The target is molybdopterin-guanine dinucleotide biosynthesis protein B from Pseudomonadota, possibly a single domain of it: MNPPVVCFVGPSGSGKTTLLEKVVAILSNQGIKVATLKQTHHPVEWDTPGKDTFRMRRAGAAVTLLATPHATFLAQPAAAPQPLEALLPLLPPADLVLAEGFKSSPFPKLAVLRAAHPWNPGDLIHVVALACDLPPSDAPWRHLDINAPAAVAAWLQERLP

The starting binder is an antibody Fv, a heavy and a light variable domain: VH: EVQLVESGGGLVQPGGSLRLSCAASGFTFSGYPMHWVRQAPGKGLEWVASIIVPSGKTSYADSVKGRFTISADTSKNTAYLQMNSLRAEDTAVYYCAREGENLRTYIYFLYWGQGTLVTVSS VL: DIQMTQSPSSLSASVGDRVTITCRASQSFIYFIAWYQQKPGKAPKLLIYSATDLQSGVPSRFSGSRSGTDFTLTISSLQPEDFATYYCQQAYSTPYTFGQGTKVEIK

Folding the sequences together gives this model.
């Protein structure tokens, strides 16, 4: 069975990363296996120049894997940004997938909204709730408190199979 | 209980206009995309239009673009399909549909009305 | 636009038969396929979502599978109430598109 996917969306400064981090911690402490994904449009070099893995990637390796005593790191080159659904097969089995970004995907979205950094989630499809500090008047979505990550975690758990 | 009830179908001449309604109950209308899907007699299903509530952002099938307008009135829990410049090929049963509410069914048409027949004939 | 090519257009089967219906998508994607059942004079009913997941209240004799761009609906042991028309549908992007339908008739 495919794991549920929820995208946390909002502009820089909305607090989505901080909220997501706290929600992951709460769910993980409850024994829920959470996988996370993040989309960035900025170039990122995550490996150290001169290291063996960096050199193999520059030499044109199709895939590089680094195994340490405590973690596995996999790097796959991509010619173009990948849609969320194409990345899901890369994940080990999980109970829930929480993505940061991917606002244009068909997956459900939790819109993160601060009054100090206003934006309108109304043009996005499949917004299922707002996590906000000051609820907008007459907004139709379920409101969750951005400062209460336990309530967000509980709301997500209610919607698991 | 979620219910969708279509109305407004009937016989109309080519070039005419008709307005369909989809009255919703058993849920908060705002926050769910609403859809129209049609089925010509003896034929398959064809998606017609969608509206995102409350933004009002709409999408249309190419076959109806420029002639049909989907809208919603959240105070009445009702979606509408205004059909103008009707053609014989628009003859169909018109269903309204809503997506599911859990994190897995939230893009698929879980709830359907019973449909309303539109016949375009001289 | 994503084309959904469904086959066969009709089939005849007896109660207890295993029935297989195939839908091919014109684009590669992993999820975003639904299967619907429709009986004459009734609205469609969601059976399978996300290619493989069974909707609540749908009997376990129904199953969905995916291989590449081919999606399959299987009825493991056909029952009298399963004689109907079946449609696949992509929910990836507008225009949302349906397969042409498969009418399952009693032999």
């Amino acid at each position: 069975m495919n794991p549920p996917v929820v995208c946390f969306v909002g502009p820089s400064g909305s607090g989505k990363t901080t909220l997501l981090e706290k929600v992951v911690a709460i769910l993980s402490n409850q024994g829920i296996k959470v996988a996370t994904l993040k989309q960035t449009h900025h170039p990122v070099e995550w490996d150290t120049p001169g290291k063996d893995t960096f050199r193999m990637r520059r030499a044109g390796a199709a895939v590089t894997l680094l195994a340490t005593p405590h973690a596995t790191f996999l790097a796959q080159p991509a010619a173009a940004p990948q849609p969320l659904e194409a990345l899901l097969p890369l994940l080990p089995p999980a109970d829930l997938v929480l993505a940061e970004g991917f606002k244009s995907s068909p997956f459900p979205k939790l819109a993160v909204l601060r009054a100090a950094h206003p934006w309108n989630p109304g043009d996005l499809i499949h917004v299922v709730a707002l996590a906000c500090d000051l609820p907008p008047s007459d907004a139709p979505w379920r409101h969750l408190d951005i400062n209460a990550p336990a309530a967000v975690a509980a709301w997500l758990q209610e919607r698991l199979p | 209980e979620v219910q969708l009830v279509e109305s407004g179908g009937g016989l109309v001449q080519p070039g005419g206009s008709l307005r369909l309604s989809c009255a919703a109950s058993g849920f908060t209308f705002s926050g769910y995309p609403m859809h129209w899907v049609r089925q010509a007699p003896g034929k398959g299903l064809e998606w017609v239009a969608s509206i995102i509530v409350p933004s009002g952002k709409t999408s249309y099938a190419d076959s109806v673009k420029g002639r049909f307008t989907i809208s919603a009135d959240t105070s009445k829990n009702t979606a509408y399909l205004q059909m103008n410049s009707l053609r014989a090929e628009d003859t169909a049963v018109y269903y309204c549909a809503r997506e599911g509410e859990n994190l897995r069914t939230y893009i698929y048409f879980l709830y359907w009305g019973q449909g309303t027949l539109v016949t375009v004939s001289s | 636009d994503i084309q959904m090519t469904q086959s066969p257009s009709s089939l005849s089967a007896s109660v207890g038969d295993r029935v297989t219906i195939t839908c091919r998508a014109s684009q590669s994607f992993i999820y975003f396929i639904a299967w619907y059942q429709q009986k004459p004079g009734k609205a469609p009913k969601l059976l399978i979502y996300s290619a493989t997941d069974l909707q609540s209240g749908v009997p376990s004799r129904f199953s969905g599978s995916r291989s590449g761009t081919d999606f399959t609906l299987t009825i493991s042991s056909l029952q009298p109430e399963d004689f109907a028309t079946y449609y696949c549908q992509q929910a990836y992007s507008t225009p949302y598109t349906f397969g042409q339908g498969t009418k399952v008739e009693i032999k």

Binder residues carry the prefix H: or L: for their chain, and numbering simply runs along each chain as shown. Residues without a prefix belong to the target.

The site joined several stretches of the target. One was its N-terminal end, from Met1 through the strand residues Val5 and Val6. Another was a helix and loop running from Glu85 to Pro89, and a third was the loop Pro106 to Pro108. Beside them lay the run from Gly122 to Val128, then Pro140 and Trp141, and the C-terminal residues around Arg159. Much of this surface was greasy and rich in proline, with a few charged or polar spots such as Glu85, Asp123 and His126.

In the starting design, the heavy chain covered the Gly122 to Val128 run, Pro140, Trp141 and much of the N-terminal end. The light chain sat over Glu85 to Pro89, Pro106, Phe107 and the first two residues. Every structure and every verdict on binding below was computed, not measured in a laboratory.

## Design 1: H:Leu103Ile, H:Tyr106Gly and L:Tyr31Arg

With H:Leu103Ile, H:Tyr106Gly and L:Tyr31Arg introduced together, binding to the target was predicted to weaken, so the baseline stayed as it was. H:Leu103 had rested on Pro4, Val6, Pro108 and Arg159. H:Tyr106 had covered Pro108, His126 and Val128, and its side chain had hydrogen-bonded to the backbone of Val127. L:Tyr31 had touched Asn2 and Leu88. The variant's placement was too uncertain to show any new contacts. Glycine has no side chain to replace what H:Tyr106 did, which may have contributed, but the three edits cannot be separated.

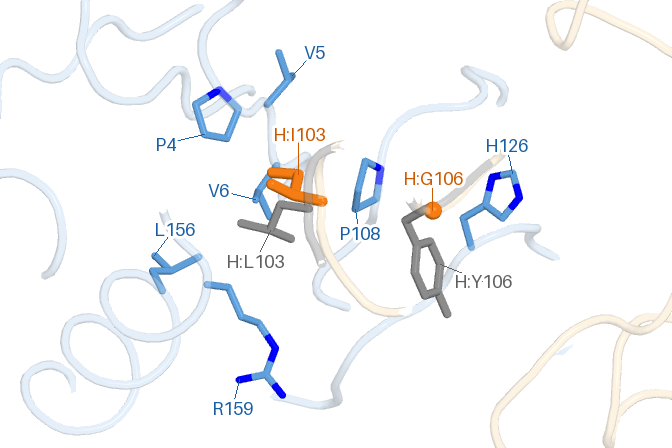
H:Leu103Ile and H:Tyr106Gly laid onto the earlier design's pose, near Pro4, Val6, Pro108 and His126, with old side chains gray, new ones orange and the target's residues blue. Dashes in these pictures mark polar contacts in a single prediction; the text follows the consensus of the predictions, so the two can differ.

## Design 2: H:Pro33His

Taken on its own, H:Pro33His appeared to disfavor binding in the prediction, and the baseline was kept. H:Pro33, in the first heavy-chain loop, had made only glancing contact with His126. The model did not settle on a reliable position for the new histidine. With so little contact to lose, the old interface does not explain the result.

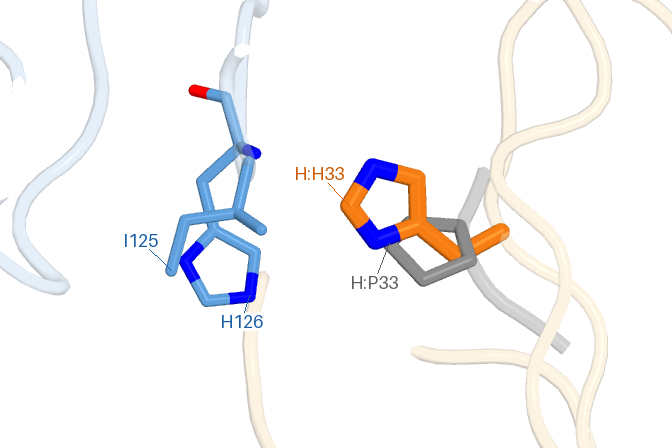
H:Pro33His, shown with Ile125 and His126.

## Design 3: H:Gly31Ser and H:Ile107Pro

The variant with H:Gly31Ser and H:Ile107Pro probably bound less strongly, by the model's reckoning, and was set aside. H:Gly31 had only skimmed Pro140, while H:Ile107, in the third heavy-chain loop, had lain against Pro106 and His126. No dependable contacts could be read for either replacement. Proline's smaller side chain may have covered less of that greasy patch than isoleucine did, though the pair leaves each edit's share unknown.

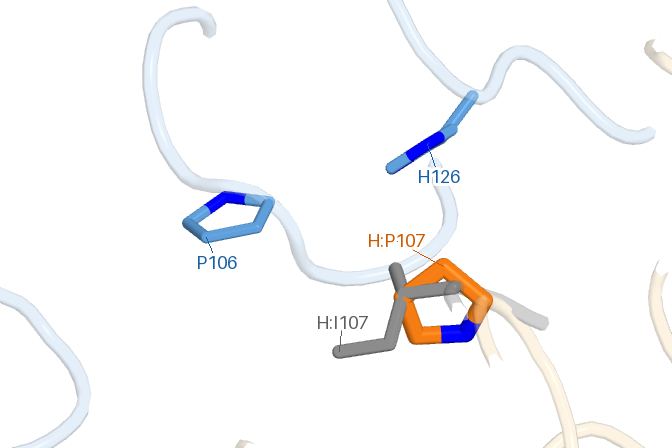
H:Ile107Pro, shown with Pro106 and His126.

## Design 4: H:Tyr106Asp, L:Tyr31Arg and L:Asp53Gln

Probably, H:Tyr106Asp, L:Tyr31Arg and L:Asp53Gln together left the binder holding the target less tightly, according to the prediction. The baseline did not change. H:Tyr106 had its contacts with Pro108, His126 and Val128 and its bond to the backbone of Val127, L:Tyr31 touched Asn2 and Leu88, and L:Asp53 lay on Met1. The variant's own interface was unresolved. Aspartate is small and charged, so it likely made a poor stand-in for an aromatic ring beside Pro108 and Val128. The effects of the other two edits remain mixed in.

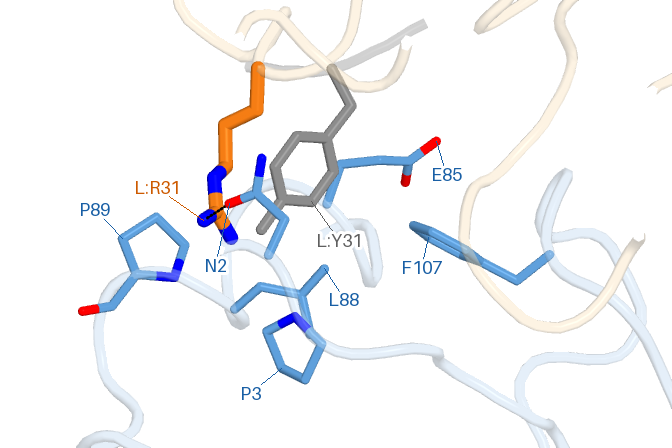
L:Tyr31Arg, shown with Asn2, Glu85, Leu88 and Pro89.

## Design 5: H:Pro54Met

The H:Pro54Met variant was thought, on computed grounds, to be less able to bind the target, and the baseline held. H:Pro54, in the second heavy-chain loop, had packed against Pro140 and Trp141. Where the methionine would sit was unclear. Both side chains are nonpolar, so loss of greasy character is not the answer. Methionine's longer, more flexible chain may have suited the spot less well.

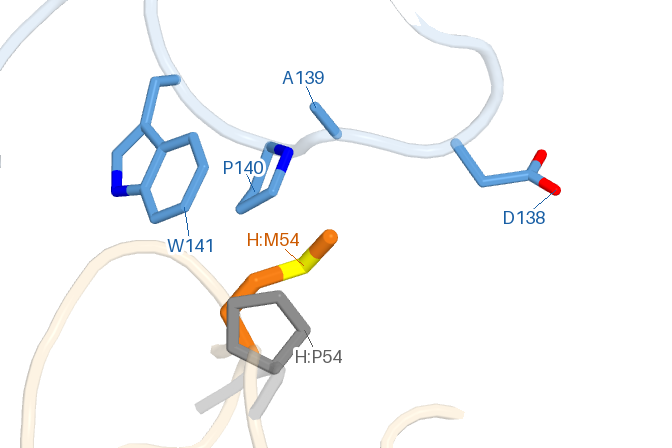
H:Pro54Met, shown with Pro140 and Trp141.

## Design 6: H:Arg104Phe

Introducing H:Arg104Phe was predicted to weaken binding to the target, and the edit was not carried forward. H:Arg104 had been busy at the N-terminal end: it lay along Met1, Pro4 and Pro161, and its side chain hydrogen-bonded to the backbone of Asn2. The phenylalanine had no well-defined pose. It could still offer greasy surface, but its side chain cannot form hydrogen bonds like arginine's, and that loss is a likely cause.

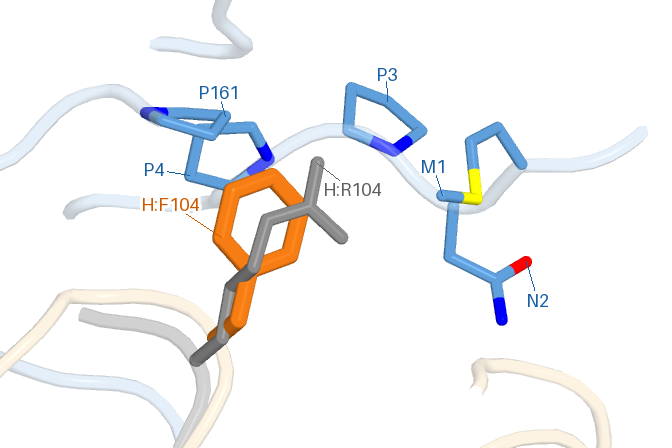
H:Arg104Phe, shown with Met1, Asn2, Pro4 and Pro161.

## Design 7: H:Ile52Lys and L:Phe32Tyr

Taken together, H:Ile52Lys and L:Phe32Tyr appeared to disfavor binding in the prediction, leaving the baseline in place. H:Ile52 had packed on Ile125, one greasy side chain against another. L:Phe32 had nestled against Glu85, Pro106 and Phe107. The new contacts could not be read with confidence. A charged lysine facing Ile125 seems a poor match, but this design alone cannot say which edit did the harm.

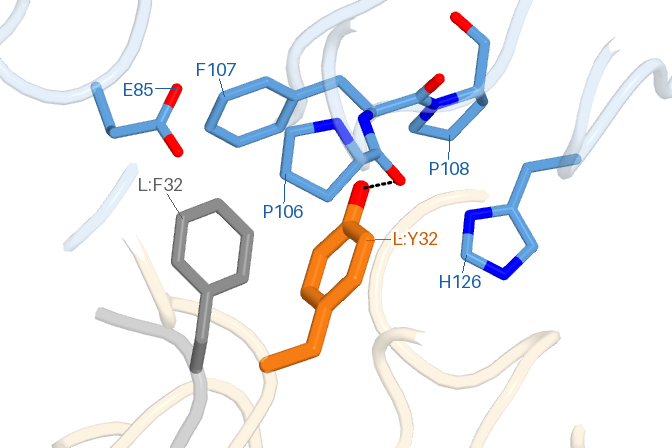
L:Phe32Tyr, shown with Glu85, Pro106 and Phe107.

## Design 8: L:Phe32Tyr

The L:Phe32Tyr variant probably bound less strongly, the model suggested, and the baseline was unchanged. Here the light-chain half of the previous pair stood alone. It was costly by itself, so the cost of H:Ile52Lys is still unknown. L:Phe32 had touched Glu85, Pro106 and Phe107, while the tyrosine's position was left in doubt. Tyrosine is phenylalanine plus a hydroxyl group, so the added polarity beside Pro106 and Phe107 is the likeliest problem.

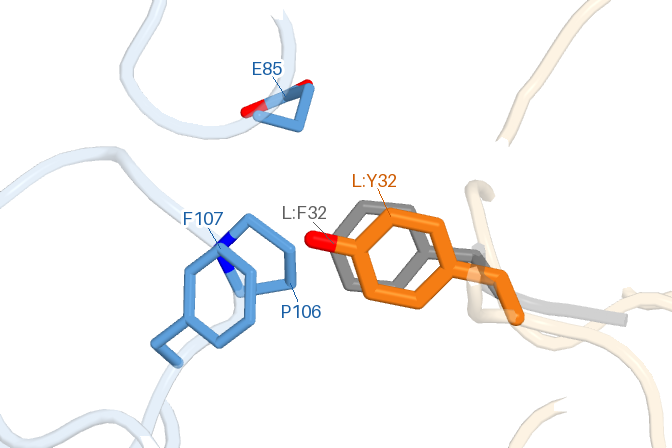
L:Phe32Tyr as a single edit, shown with Glu85, Pro106 and Phe107.

## Design 9: L:Ile30Leu and L:Tyr31Asn

Probably, L:Ile30Leu and L:Tyr31Asn left the binder gripping the target less tightly, as computed, and neither was kept. The two neighbors sit in the first light-chain loop, where L:Ile30 had packed on Pro89 and L:Tyr31 on Asn2 and Leu88. The prediction gave no firm arrangement for their replacements. Leucine is close to isoleucine in size and greasiness, whereas asparagine gives up an aromatic ring. The second change looks the more disruptive, but that was not tested separately.

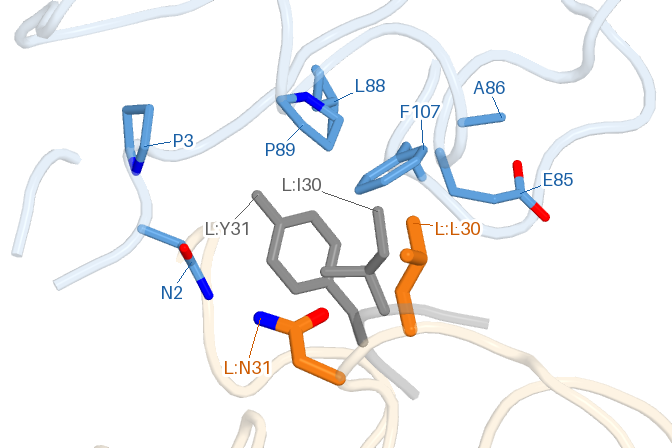
L:Ile30Leu and L:Tyr31Asn, shown with Asn2, Leu88 and Pro89.

## Design 10: H:Ser30Leu and H:Lys57His

The variant with H:Ser30Leu and H:Lys57His was thought to be less able to bind the target, again by prediction, so the baseline carried on. Both positions were at the fringe, with H:Ser30 only grazing Pro140 and H:Lys57 only grazing Asp123. The edited loops had no trustworthy pose. Histidine usually carries less positive charge than lysine, which may matter near Asp123, but such light contacts do not really account for the drop.

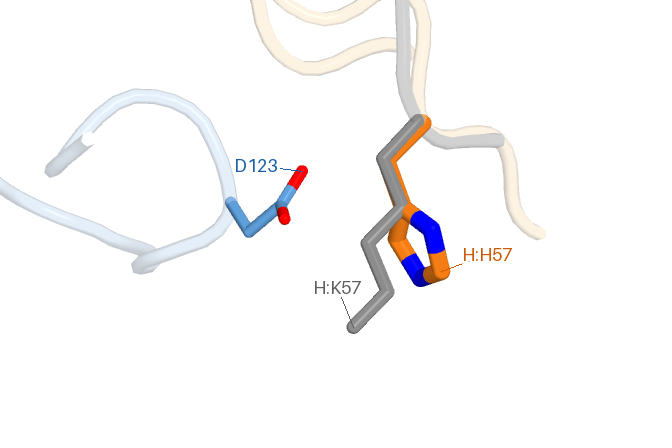
H:Lys57His, shown with Asp123.

## Design 11: H:Tyr106Arg

Introducing H:Tyr106Arg was predicted to improve binding to the target by a large margin, and this variant became the baseline. At the position itself, contacts shrank. The tyrosine had touched Pro108, His126 and Val128 and bonded to the backbone of Val127, while the arginine kept only Val128. Gains appeared elsewhere: H:Ile107 reached Phe107, L:Ile30 reached Ala86, and the side chain of L:Asp53 hydrogen-bonded to the backbone of Asn2. The benefit may have come through a better overall fit, since the arginine's own contacts do not explain it.

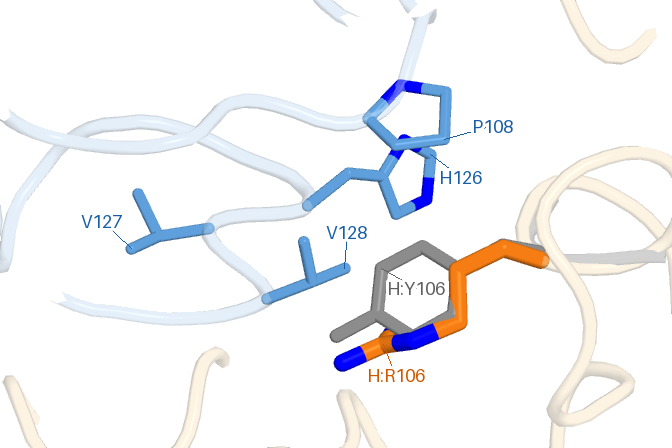
H:Tyr106Arg, shown with Pro108, His126, Val127 and Val128.

## Design 12: L:Ile30Tyr

Taken on its own, L:Ile30Tyr appeared to be binding-neutral in the prediction, and it was not carried forward. The isoleucine had packed on Glu85 and Ala86, whereas the tyrosine covered Glu85, Leu88 and Pro89. L:Tyr92 gained packing and a hydrogen bond with Glu85, and H:Ser55 gained packing on Asp123. In exchange, L:Tyr31 let go of Glu85 and Leu88. The larger ring seems to have taken over ground its neighbor had held, which fits a result with little net change.

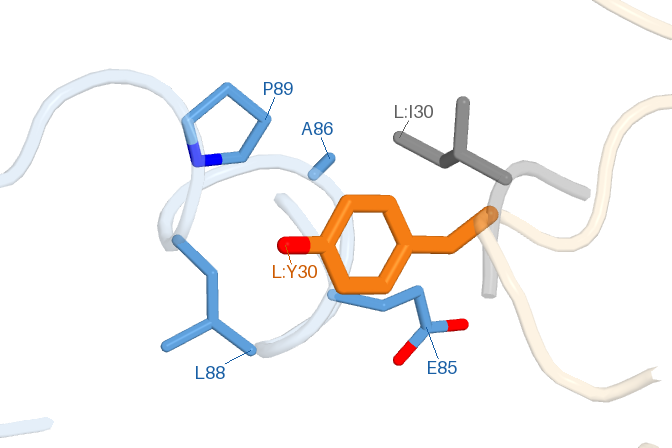
L:Ile30Tyr, shown with Glu85, Ala86, Leu88 and Pro89.

## Design 13: H:Gly31Ala, L:Ile30Tyr and L:Ala91Leu

The variant with H:Gly31Ala, L:Ile30Tyr and L:Ala91Leu probably bound more strongly, the model indicated, and all three edits entered the baseline. H:Gly31 had only brushed Val127 and Trp141, but the alanine packed on Pro140. L:Tyr30 again replaced contacts with Glu85 and Ala86 by ones with Glu85, Leu88 and Pro89, at the expense of L:Tyr31's hold on Glu85 and Leu88. L:Leu91 stayed at the edge of Pro106, just as the alanine had. Elsewhere, H:Arg106 gained a side-chain hydrogen bond to the backbone of Val127, L:Tyr92 gained one to Glu85, and H:Ser55 packed on Asp123. Since L:Ile30Tyr alone had been neutral, the gain probably needed at least one of the other two edits. Which one is unresolved.

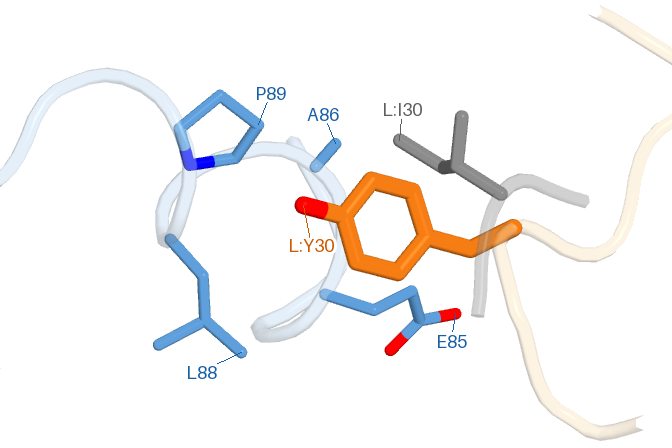
L:Ile30Tyr within the three-edit design, shown with Glu85, Ala86, Leu88 and Pro89.

## Design 14: H:Ala31Val

Probably, H:Ala31Val left the binder holding the target just as tightly, in the computed ranking, so alanine stayed in the baseline. The alanine had packed on Pro140, and the larger valine reached both Pro140 and Trp141. H:Pro33 also came to rest on Ile125, and H:Glu99 packed on His126. These extra contacts brought no predicted benefit, and the interface does not show why.

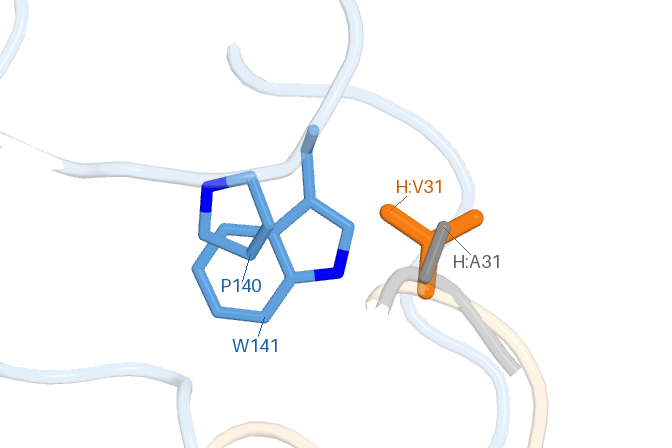
H:Ala31Val, shown with Pro140 and Trp141.

## Design 15: H:Ser30Leu, H:Arg106Tyr and L:Phe32Tyr

The variant with H:Ser30Leu, H:Arg106Tyr and L:Phe32Tyr was thought to be far less able to bind the target, as predicted, and the baseline stood. H:Ser30 had packed on Pro140. H:Arg106 had lain on His126 and Val128 while bonding to the backbone of Val127, and L:Phe32 had covered Glu85, Pro106 and Phe107. The replacements' contacts were too uncertain to describe. One edit undid the earlier arginine gain, and another had been costly alone in the starting design. Both probably contributed, though the shares cannot be divided.

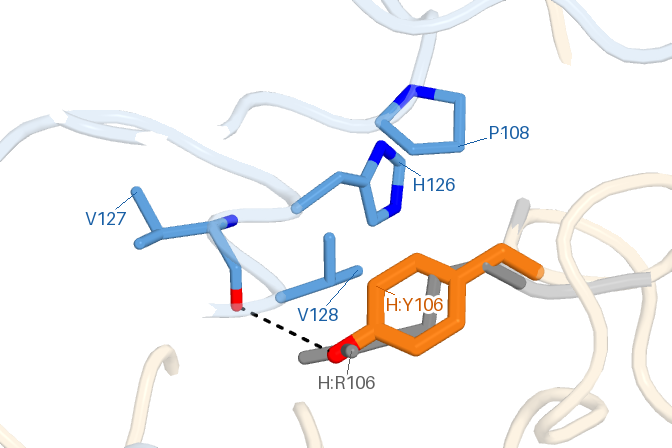
H:Arg106Tyr, shown with Pro108, His126, Val127 and Val128.

## Design 16: H:Arg106Thr, L:Leu54Phe and L:Tyr92Ala

With H:Arg106Thr, L:Leu54Phe and L:Tyr92Ala introduced together, binding to the target was predicted to weaken greatly, and none was kept. H:Arg106 had touched His126 and Val128 and bonded to the backbone of Val127. L:Tyr92 had hydrogen-bonded to Glu85 and packed on Glu85 and Pro106. L:Leu54 had no lasting contact with the target. No clear pose emerged for the variant. Alanine's side chain cannot hydrogen-bond to Glu85, and threonine is much shorter than arginine, so both losses plausibly hurt.

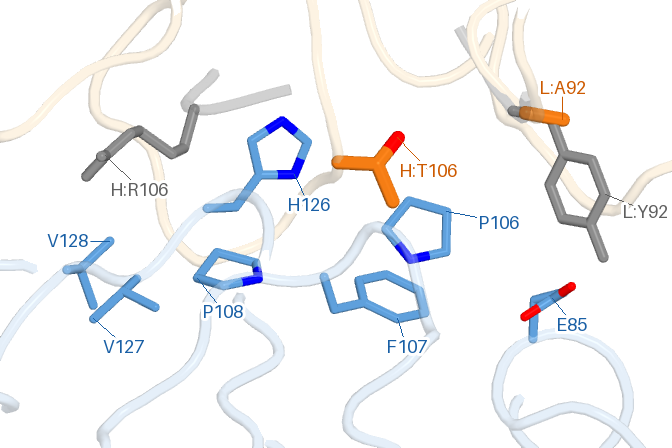
H:Arg106Thr and L:Tyr92Ala laid onto the earlier design's pose, near Glu85, Pro106, His126 and Val128.

## Design 17: H:Pro33Ile and H:Pro54Val

Taken together, H:Pro33Ile and H:Pro54Val appeared to favor binding in the prediction, and both joined the baseline. H:Pro33 had made slight contact with Ile125 and His126, while the isoleucine packed properly on Ile125. H:Pro54 had rested on Trp141, and the valine covered Gly122, Pro140 and Trp141. Nearby, H:Ile52 gained contact with Asp123. Two branched, greasy side chains meeting a largely nonpolar patch is a reasonable explanation, though the pair was never split.

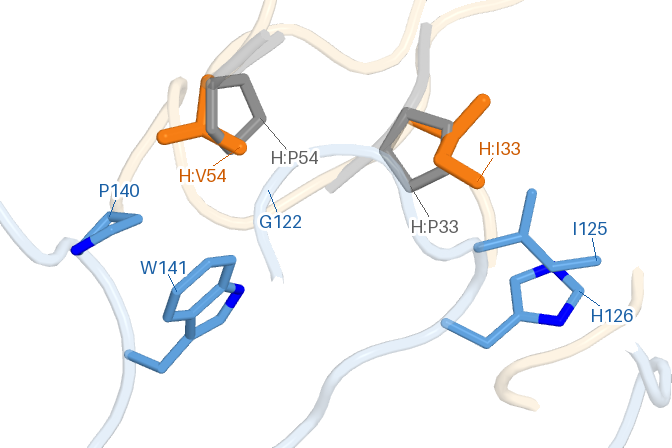
H:Pro33Ile and H:Pro54Val, shown with Gly122, Ile125, Pro140 and Trp141.

## The best design

The last design was the best overall, and was predicted to bind far better than the start. It carries H:Gly31Ala, H:Pro33Ile, H:Pro54Val, H:Tyr106Arg, L:Ile30Tyr and L:Ala91Leu: VH: EVQLVESGGGLVQPGGSLRLSCAASGFTFSAYIMHWVRQAPGKGLEWVASIIVVSGKTSYADSVKGRFTISADTSKNTAYLQMNSLRAEDTAVYYCAREGENLRTRIYFLYWGQGTLVTVSS VL: DIQMTQSPSSLSASVGDRVTITCRASQSFYYFIAWYQQKPGKAPKLLIYSATDLQSGVPSRFSGSRSGTDFTLTISSLQPEDFATYYCQQLYSTPYTFGQGTKVEIK

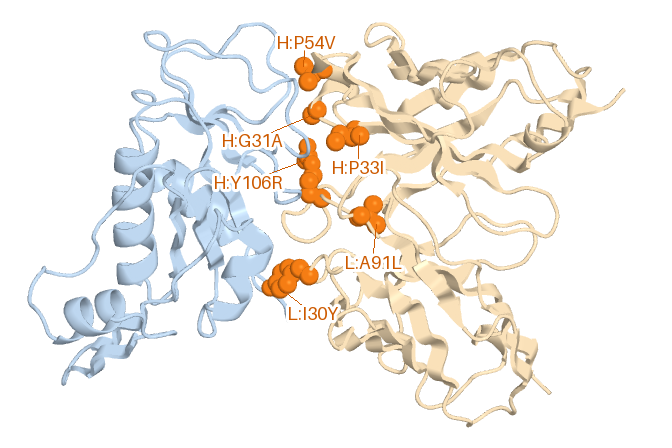
The whole final complex, with the target in pale blue, the binder in pale orange and the side chains that differ from the start as orange spheres.

## What this target wants from a binder

The predictions favor arginine at H:106, beside His126 and Val128. It was the clearest single gain, and designs with tyrosine, glycine, aspartate or threonine there all ranked lower, though the last three were tried only alongside other edits. They also favor keeping H:Arg104, which grips the N-terminal end. Phenylalanine there looked worse on its own.

Around Ile125, Pro140 and Trp141, the predictions favor compact, greasy side chains: isoleucine at H:33 and valine at H:54, supported only as a pair. Histidine at H:33 and methionine at H:54 each looked worse alone. At H:31, alanine and valine were predicted to perform alike.

On the light chain, L:Phe32 should stay free of added polarity beside Pro106 and Phe107, since tyrosine was costly by itself. Tyrosine at L:30 was tolerated and spread over Leu88 and Pro89. L:Tyr92 is worth keeping for its bond to Glu85, although its loss was tested only in a group.

H:Ser55 and H:Glu99, which bond to the Gly122 backbone and to His126, were never varied, so their importance is only suggested by their contacts. The main things to avoid are short side chains at H:106, extra polarity at L:32, and giving up the hydrogen bond made by H:Arg104.